# Nanobody recognition of a myxococcal Roadblock/LAMTOR2 domain

An isoleucine in a target loop stood at the center of the site, touched by both CDR1 and CDR3 of the starting nanobody. The target was a Roadblock/LAMTOR2 domain-containing protein from a Myxococcales bacterium. Every structure here was a computer model, and every binding outcome a prediction drawn from it.

Target sequence: MTTHDRRQHRSDDPLVALHYQLATARARENLDAMVLADGSGIVVAGAGSWAVCEEIAAYAPLLAESDPAPVSTRISELRDAVLVQPLAYSDGPVFLCARGEASHAAIASTAEGIVRILRAA

Starting nanobody: QVQLQESGGGLVQAGGSLRLSCAASGSLSGLLRMGWYRQAPGKQRELVAAIGSSGFTLYANSVKGRFTISRDNAANTVYLQMNSLKPEDTAVYYCNVIIRRDLLRHSDYWGQGTQVTVSS

Backbone model:
């Protein structure tokens, strides 16, 4: 723990901390969007255009399903463009979503940060 | 506390139009989504349309191209313009709002419903 680091961007407000984590990851990976969504398809936090974040979140539970039954052209396009990683969290399903060419390592690292914020909240 | 005031339902001939409105009031901090659901006799309640804070919209496939959802954020009011109505659109239409309560929890609020009846 670096108690003298005045440039630490983490906030005491968990929602602000989540937004910052996603924005930092989006910028570092040069992504179109990065979104944390809940099981009801609601944006918890996001970086990128808010309209894009809301769309990704609305479809995230469906996109996370392992059975890729084709249901519509739009869903197929989103499945090709969006990487969805379900997160292990006790209060219900949560999905970390990235639009763009994100590395799996970057997604995993971001997921670890997200889970840490959620557990502290 | 959140209160929802619905209006605009009624009886209309097939091919006609109706406009539903729903004004939300009360403790609306954290308002995430507004929308309309419907329930026909003997069927489960289904999503008709929803609109998020960004203006992003969702529609049931059965209403795409005929119904338009819109929202006046200053008045916290959601509208559903229903054109080219069909008898199968007959249902009770419910206004719904979703408000963030906690980081991963939100509350759903529902109107009392308004009847839409489309005659052949």
């Amino acid at each position: 723990m670096t108690t003298h680091d005045r440039r630490q961007h983490r906030s005491d407000d968990p929602l602000v901390a989540l937004h910052y984590q996603l924005a930092t990851a989006r910028a570092r990976e040069n992504l179109d969007a990065m979104v944390l969504a809940d099981g009801s398809g609601i944006v918890v936090a996001g970086a990128g255009s808010w309209a894009v974040c809301e769309e990704i979140a609305a479809y995230a539970p469906l996109l996370a399903e392992s059975d890729p039954a084709p249901v519509s052209t739009r869903i197929s396009e989103l499945r090709d463009a969006v990487l969805v990683q379900p997160l292990a969290y006790s209060d219900g399903p949560v999905f970390l979503c990235a639009r763009g060419e994100a590395s799996h390592a970057a997604i995993a690292s971001t997921a670890e940060g997200i889970v840490r914020i959620l557990r502290a909240a | 506390q959140v209160q929802l005031q619905e209006s605009g339902g009624g009886l209309v001939q097939a091919g006609g139009s109706l406009r539903l409105s729903c004004a939300a009031s009360g403790s609306l901090s954290g308002l995430l989504r507004m929308g309309w659901y419907r329930q026909a006799p003997g069927k489960q309640r289904e999503l008709v349309a929803a609109i998020g804070s960004s203006g992003f919209t969702l529609y049931a496939n059965s209403v795409k191209g005929r119904f338009t959802i819109s929202r006046d954020n200053a008045a916290n009011t959601v509208y559903l313009q229903m054109n080219s109505l069909k008898p199968e659109d007959t249902a009770v239409y419910y206004c719904n709002v979703i408000i963030r309560r906690d980081l991963l929890r939100h509350s759903d609020y529902w109107g009392q419903g308004t009847q839409v009846t489309v005659s052949s």

Residues are numbered sequentially along each chain, not by an antibody scheme. All substitutions were in the nanobody, and each variant was built on and compared with the running best.

1. G52K+S53T altered neighboring CDR2 residues. G52 grazed target E54, while S53 hydrogen-bonded to target W50 and, through its backbone, to E54. The pair was predicted to weaken binding greatly and was discarded. No reliable pose emerged, and this variant alone could not show which substitution was responsible.

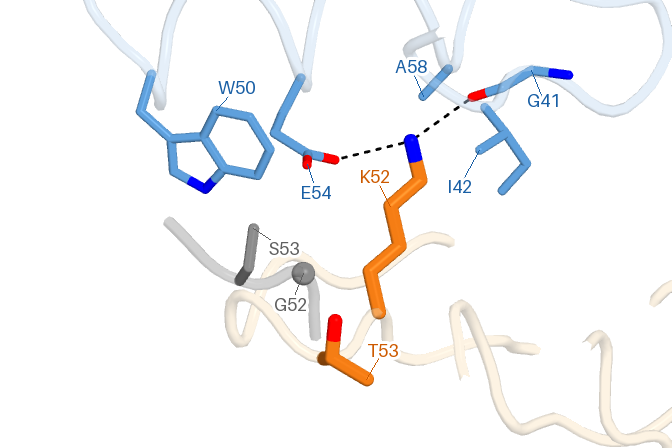
G52K+S53T near target W50 and E54, with old side chains in gray, new ones in orange and target residues in blue. In every panel, a dashed line is a polar contact in that particular model; the text counts only contacts that most of the models share.

2. H106K replaced a CDR3 histidine that hydrogen-bonded to target D38 and lay against I42. It was predicted to be neutral, and histidine stayed. Lysine formed a salt bridge with D38, hydrogen-bonded to target S40 and still touched I42, apparently trading one adequate polar arrangement for another.

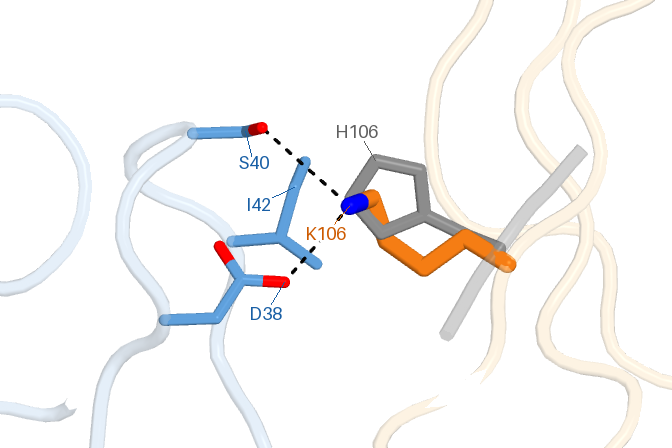
H106K beside target D38, S40 and I42.

3. M34E changed a CDR1 methionine with no lasting target contact. The variant scored above the running best and succeeded it. Glutamate made no steady contact either, but nanobody S53 gained a hydrogen bond to target E54 and R100 settled against target L15, while nanobody L58 lost target A58. The effect was probably indirect, perhaps through the set of the loops.

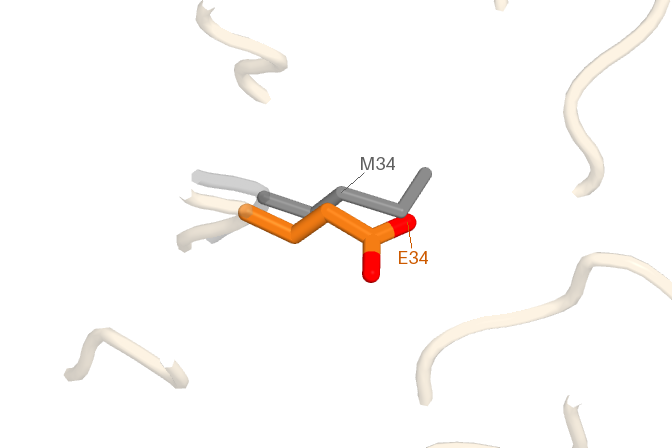
M34E, with no target residue close enough to be drawn.

4. G52Q put glutamine in place of the glycine that skimmed target E54. The model predicted it to be strongly deleterious, and it was dropped. The complex had no dependable pose. Because this substitution stood alone, it suggested that position 52 had little room for a side chain, or needed a backbone shape that favors glycine.

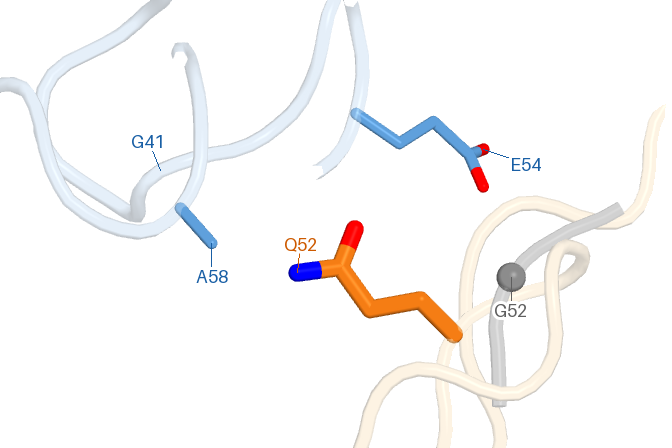
G52Q near target G41, E54 and A58.

5. R100T+L104Y changed two CDR3 residues. R100 touched target L15 and hydrogen-bonded to the backbone of V43 and V44; L104 nestled among target V44, Y89, V94 and L118. The variant, far inferior by the score, was rejected. It could not be placed with confidence. Threonine may have been too short to reach the backbone, or tyrosine too large and polar for the leucine's niche.

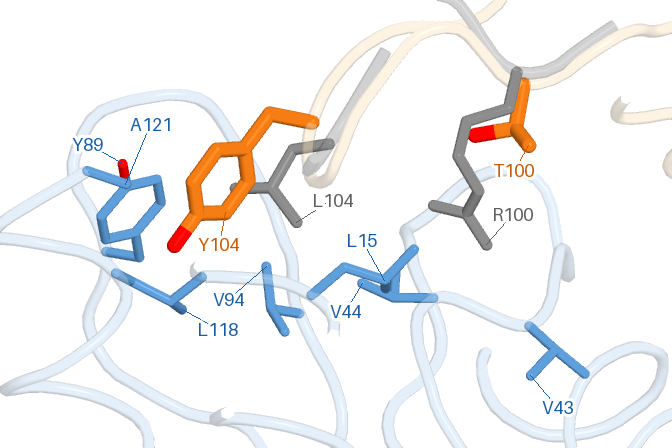
R100T+L104Y laid onto the earlier design's pose, near target L15, V43, V44, Y89, V94 and L118.

6. G52D placed aspartate where glycine lightly touched target E54. This was predicted to diminish binding sharply, so glycine remained. Again the pose was uncertain. Repulsion from E54 was possible, but neutral glutamine had fared similarly, making crowding or backbone strain the more general explanation.

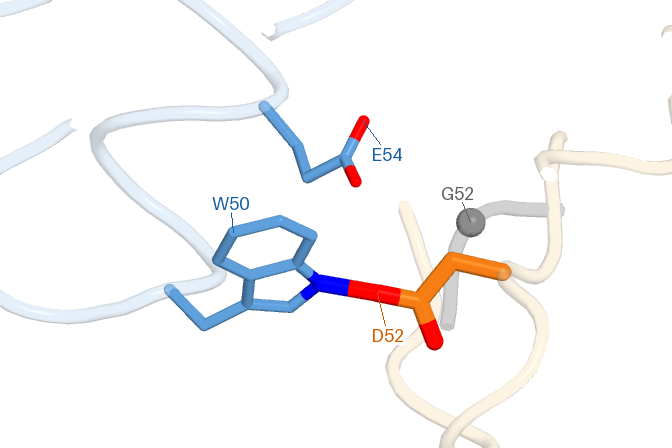
G52D near target W50 and E54.

7. S53T added a methyl group to the serine that now hydrogen-bonded to target W50 and E54, with a backbone bond to E54 as well. It was predicted to strengthen binding and joined M34E in the running best. Threonine kept the W50 and backbone bonds but lost the side-chain bond to E54, so contacts did not explain the gain; its branching may have steadied CDR2. The result also pointed to G52K as the liability in the first variant.

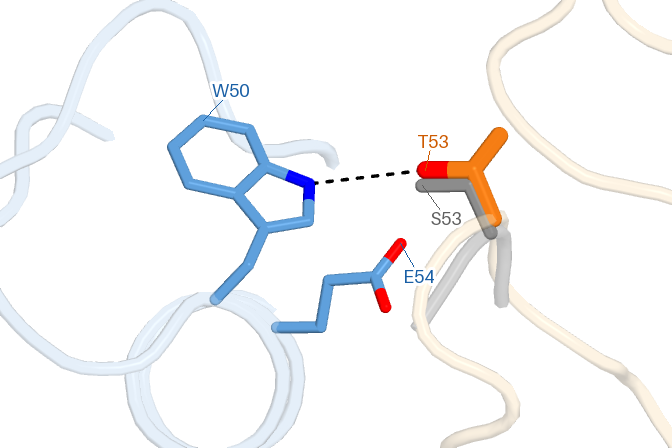
S53T beside target W50 and E54.

8. R33S shortened a CDR1 arginine that rested on target I42. The variant scored far below the running best and was set aside. Serine scarcely reached I42, suggesting that arginine's long aliphatic stem had supplied useful cover for this hydrophobic residue.

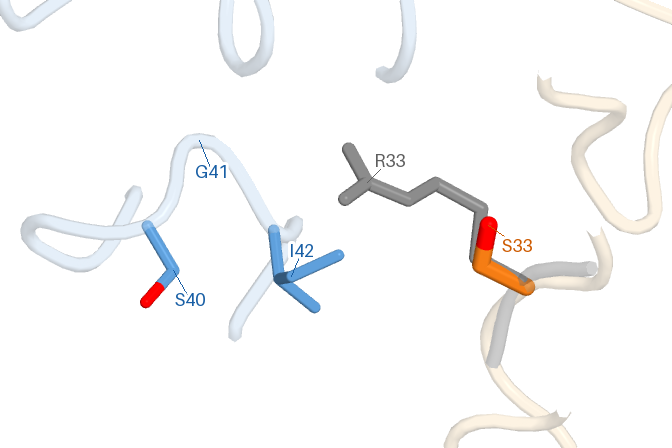
R33S near target S40, G41 and I42.

9. L58V+R100I replaced a CDR2 leucine lying on target Y59 and the arginine that met target L15 and the V43 and V44 backbone. The combination was predicted to be highly deleterious and was not kept. No trustworthy pose was found. Isoleucine's side chain cannot donate hydrogen bonds and valine has less reach than leucine, so either might have contributed.

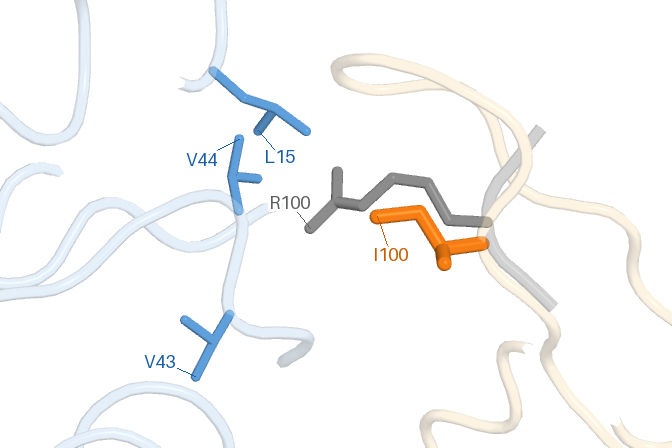
R100I, from L58V+R100I, near target L15, V43 and V44.

10. F56L+L103W exchanged two hydrophobic residues. F56 lay across target E54, E55 and A58, and L103 against target P14, L15, L18 and L118. The variant was inferior by the score and went no further. L56 no longer reached A58, while W103 kept the leucine's partners and added target A121. Despite some new contacts elsewhere, nanobody R100 lost L15 and its bond to target V44, and L104 lost target V94. The indole may have displaced its CDR3 neighbors, although the smaller residue at 56 could also have been costly.

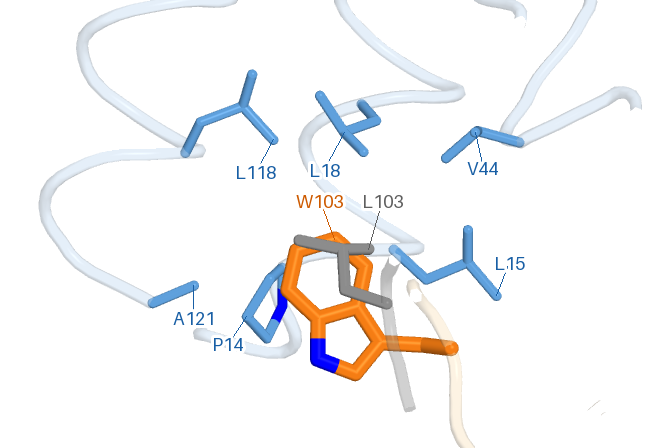
L103W, from F56L+L103W, among target P14, L15, L18, L118 and A121.

11. L32K introduced a charge where a CDR1 leucine leaned on target I42. It was predicted to weaken binding, and leucine was retained. Lysine still touched I42. Nanobody R33 and T53 gained hydrogen bonds to target G41 and E54, respectively, but R100 lost its bond to target V44. A flexible, charged chain was probably a poorer partner for isoleucine.

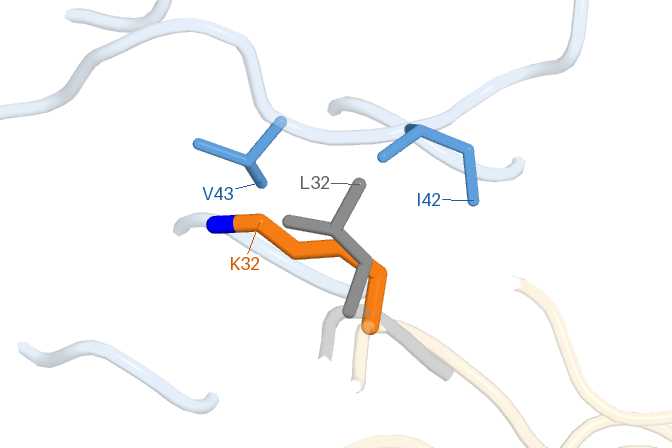
L32K beside target I42 and V43.

12. L32N gave the same I42-facing position a short amide. The variant fell far below the running best by the score and was abandoned. Asparagine only brushed target I42, V43 and E54, though nanobody I98 and H106 now met I42. Together with the milder loss for lysine, this implied that position 32 needed nonpolar reach.

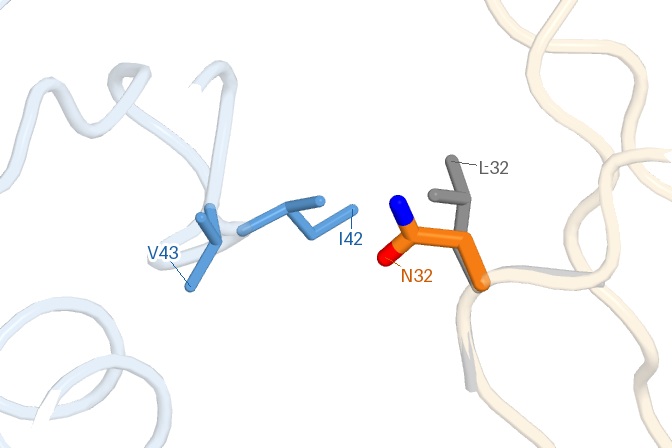
L32N beside target I42 and V43.

13. G55R+R100H changed a CDR2 glycine at the fringe of target E54 and the arginine spanning target L15, V43 and V44. A large drop in binding was predicted, and neither was adopted. R55 barely met E54, and H100 held no steady contact, although nanobody F56 gained target Y59. Every replacement of R100 had accompanied a large loss, consistent with an anchoring role, but none was tested alone.

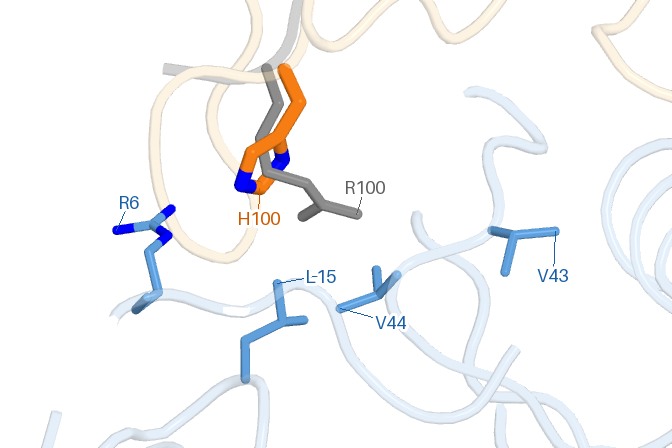
R100H, from G55R+R100H, near target L15, V43 and V44.

14. S54K lengthened a CDR2 serine that fitted against target W50 and A51 and hydrogen-bonded to E54 through both side chain and backbone. It was predicted to diminish binding severely and was rejected. Lysine kept only the W50 contact, and nanobody T53 lost its bond to W50. No salt bridge with E54 formed; a close fit evidently mattered more here than opposite charge.

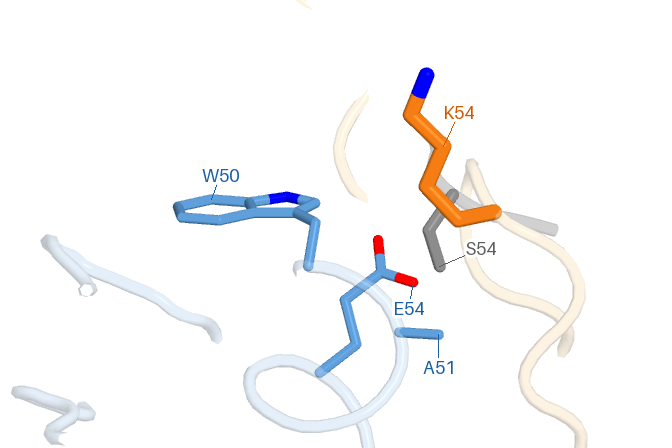
S54K beside target W50, A51 and E54.

15. G52E+L58K put charges in place of the glycine bordering target E54 and the leucine on target Y59. Scoring far below the running best, the pair was discarded. It yielded no credible pose, like every other variant lacking G52. That substitution could have been enough, leaving the effect of L58K unknown.

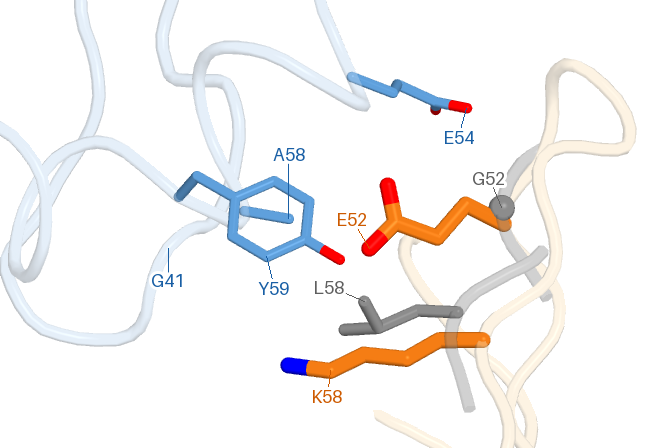
G52E+L58K near target G41, E54, A58 and Y59.

16. R101V+H106K altered two CDR3 positions. R101 had no steady target contact, and H106 by now only grazed target D38, S40 and I42. The pair was predicted to boost binding and became part of the running best. K106 formed a salt bridge with D38 and lay against I42, V101 made no lasting contact, and nanobody R100 lost its bond to target V43. Lysine may have helped more once histidine's contacts had faded, but it had been neutral earlier, and valine might instead have favored the loop's bound shape.

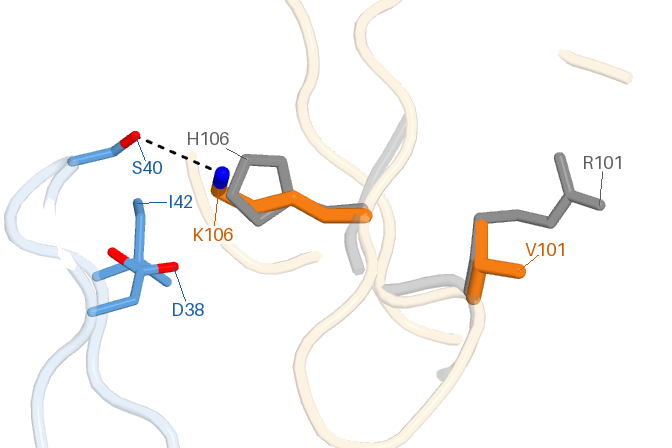
R101V+H106K, with target D38, S40 and I42.

17. S107T added a methyl group to a CDR3 serine lacking steady target contacts. It was predicted to be neutral, and serine was kept. Threonine likewise stayed off the target, which probably accounted for the indifference.

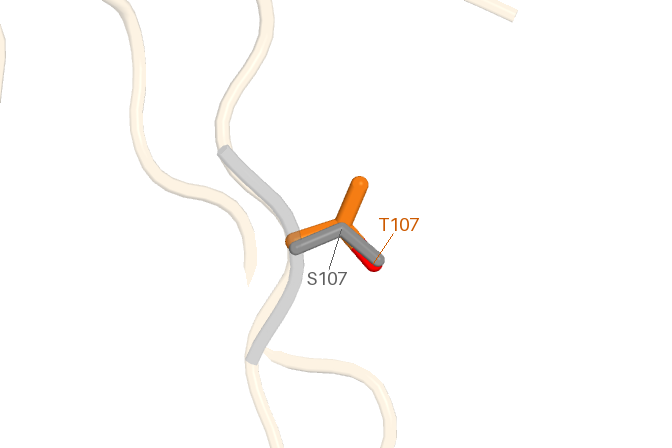
S107T, with no target residue close enough to be drawn.

The overall best was variant 16, carrying M34E+S53T+R101V+H106K. It was predicted to bind far better than the starting nanobody, with a confidently modeled interface.

Final nanobody: QVQLQESGGGLVQAGGSLRLSCAASGSLSGLLREGWYRQAPGKQRELVAAIGTSGFTLYANSVKGRFTISRDNAANTVYLQMNSLKPEDTAVYYCNVIIRVDLLRKSDYWGQGTQVTVSS

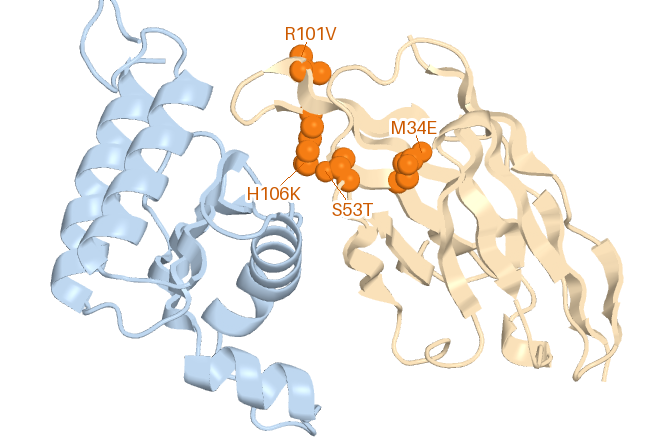
The final complex, with the target in pale blue, the nanobody in pale orange and side chains that differ from the start as orange spheres.

The predictions favored a binder that covered target I42 with leucine at 32 and a long side chain, arginine, at 33. Against the target helix bearing W50 and E54, they favored glycine at 52 and small hydroxyl residues, threonine at 53 and serine at 54. Nanobody F56 and L58 continued that face toward target A58 and Y59.

In CDR3, the favored design set L103 and L104 into the hydrophobic surface around target L15, V44 and L118, with R100 bonding to the V44 backbone and K106 pairing with target D38. Evidence for these residues, as for F56 and L58, came mostly from paired substitutions and was less certain. Nanobody E34 was favored without any steady contact, and V101 accompanied a gain.

The predictions argued against side chains at 52, polar residues at 32, shortening at 33 and a long cation at 54. More tentatively, they disfavored replacing R100 or putting large aromatics at 103 and 104.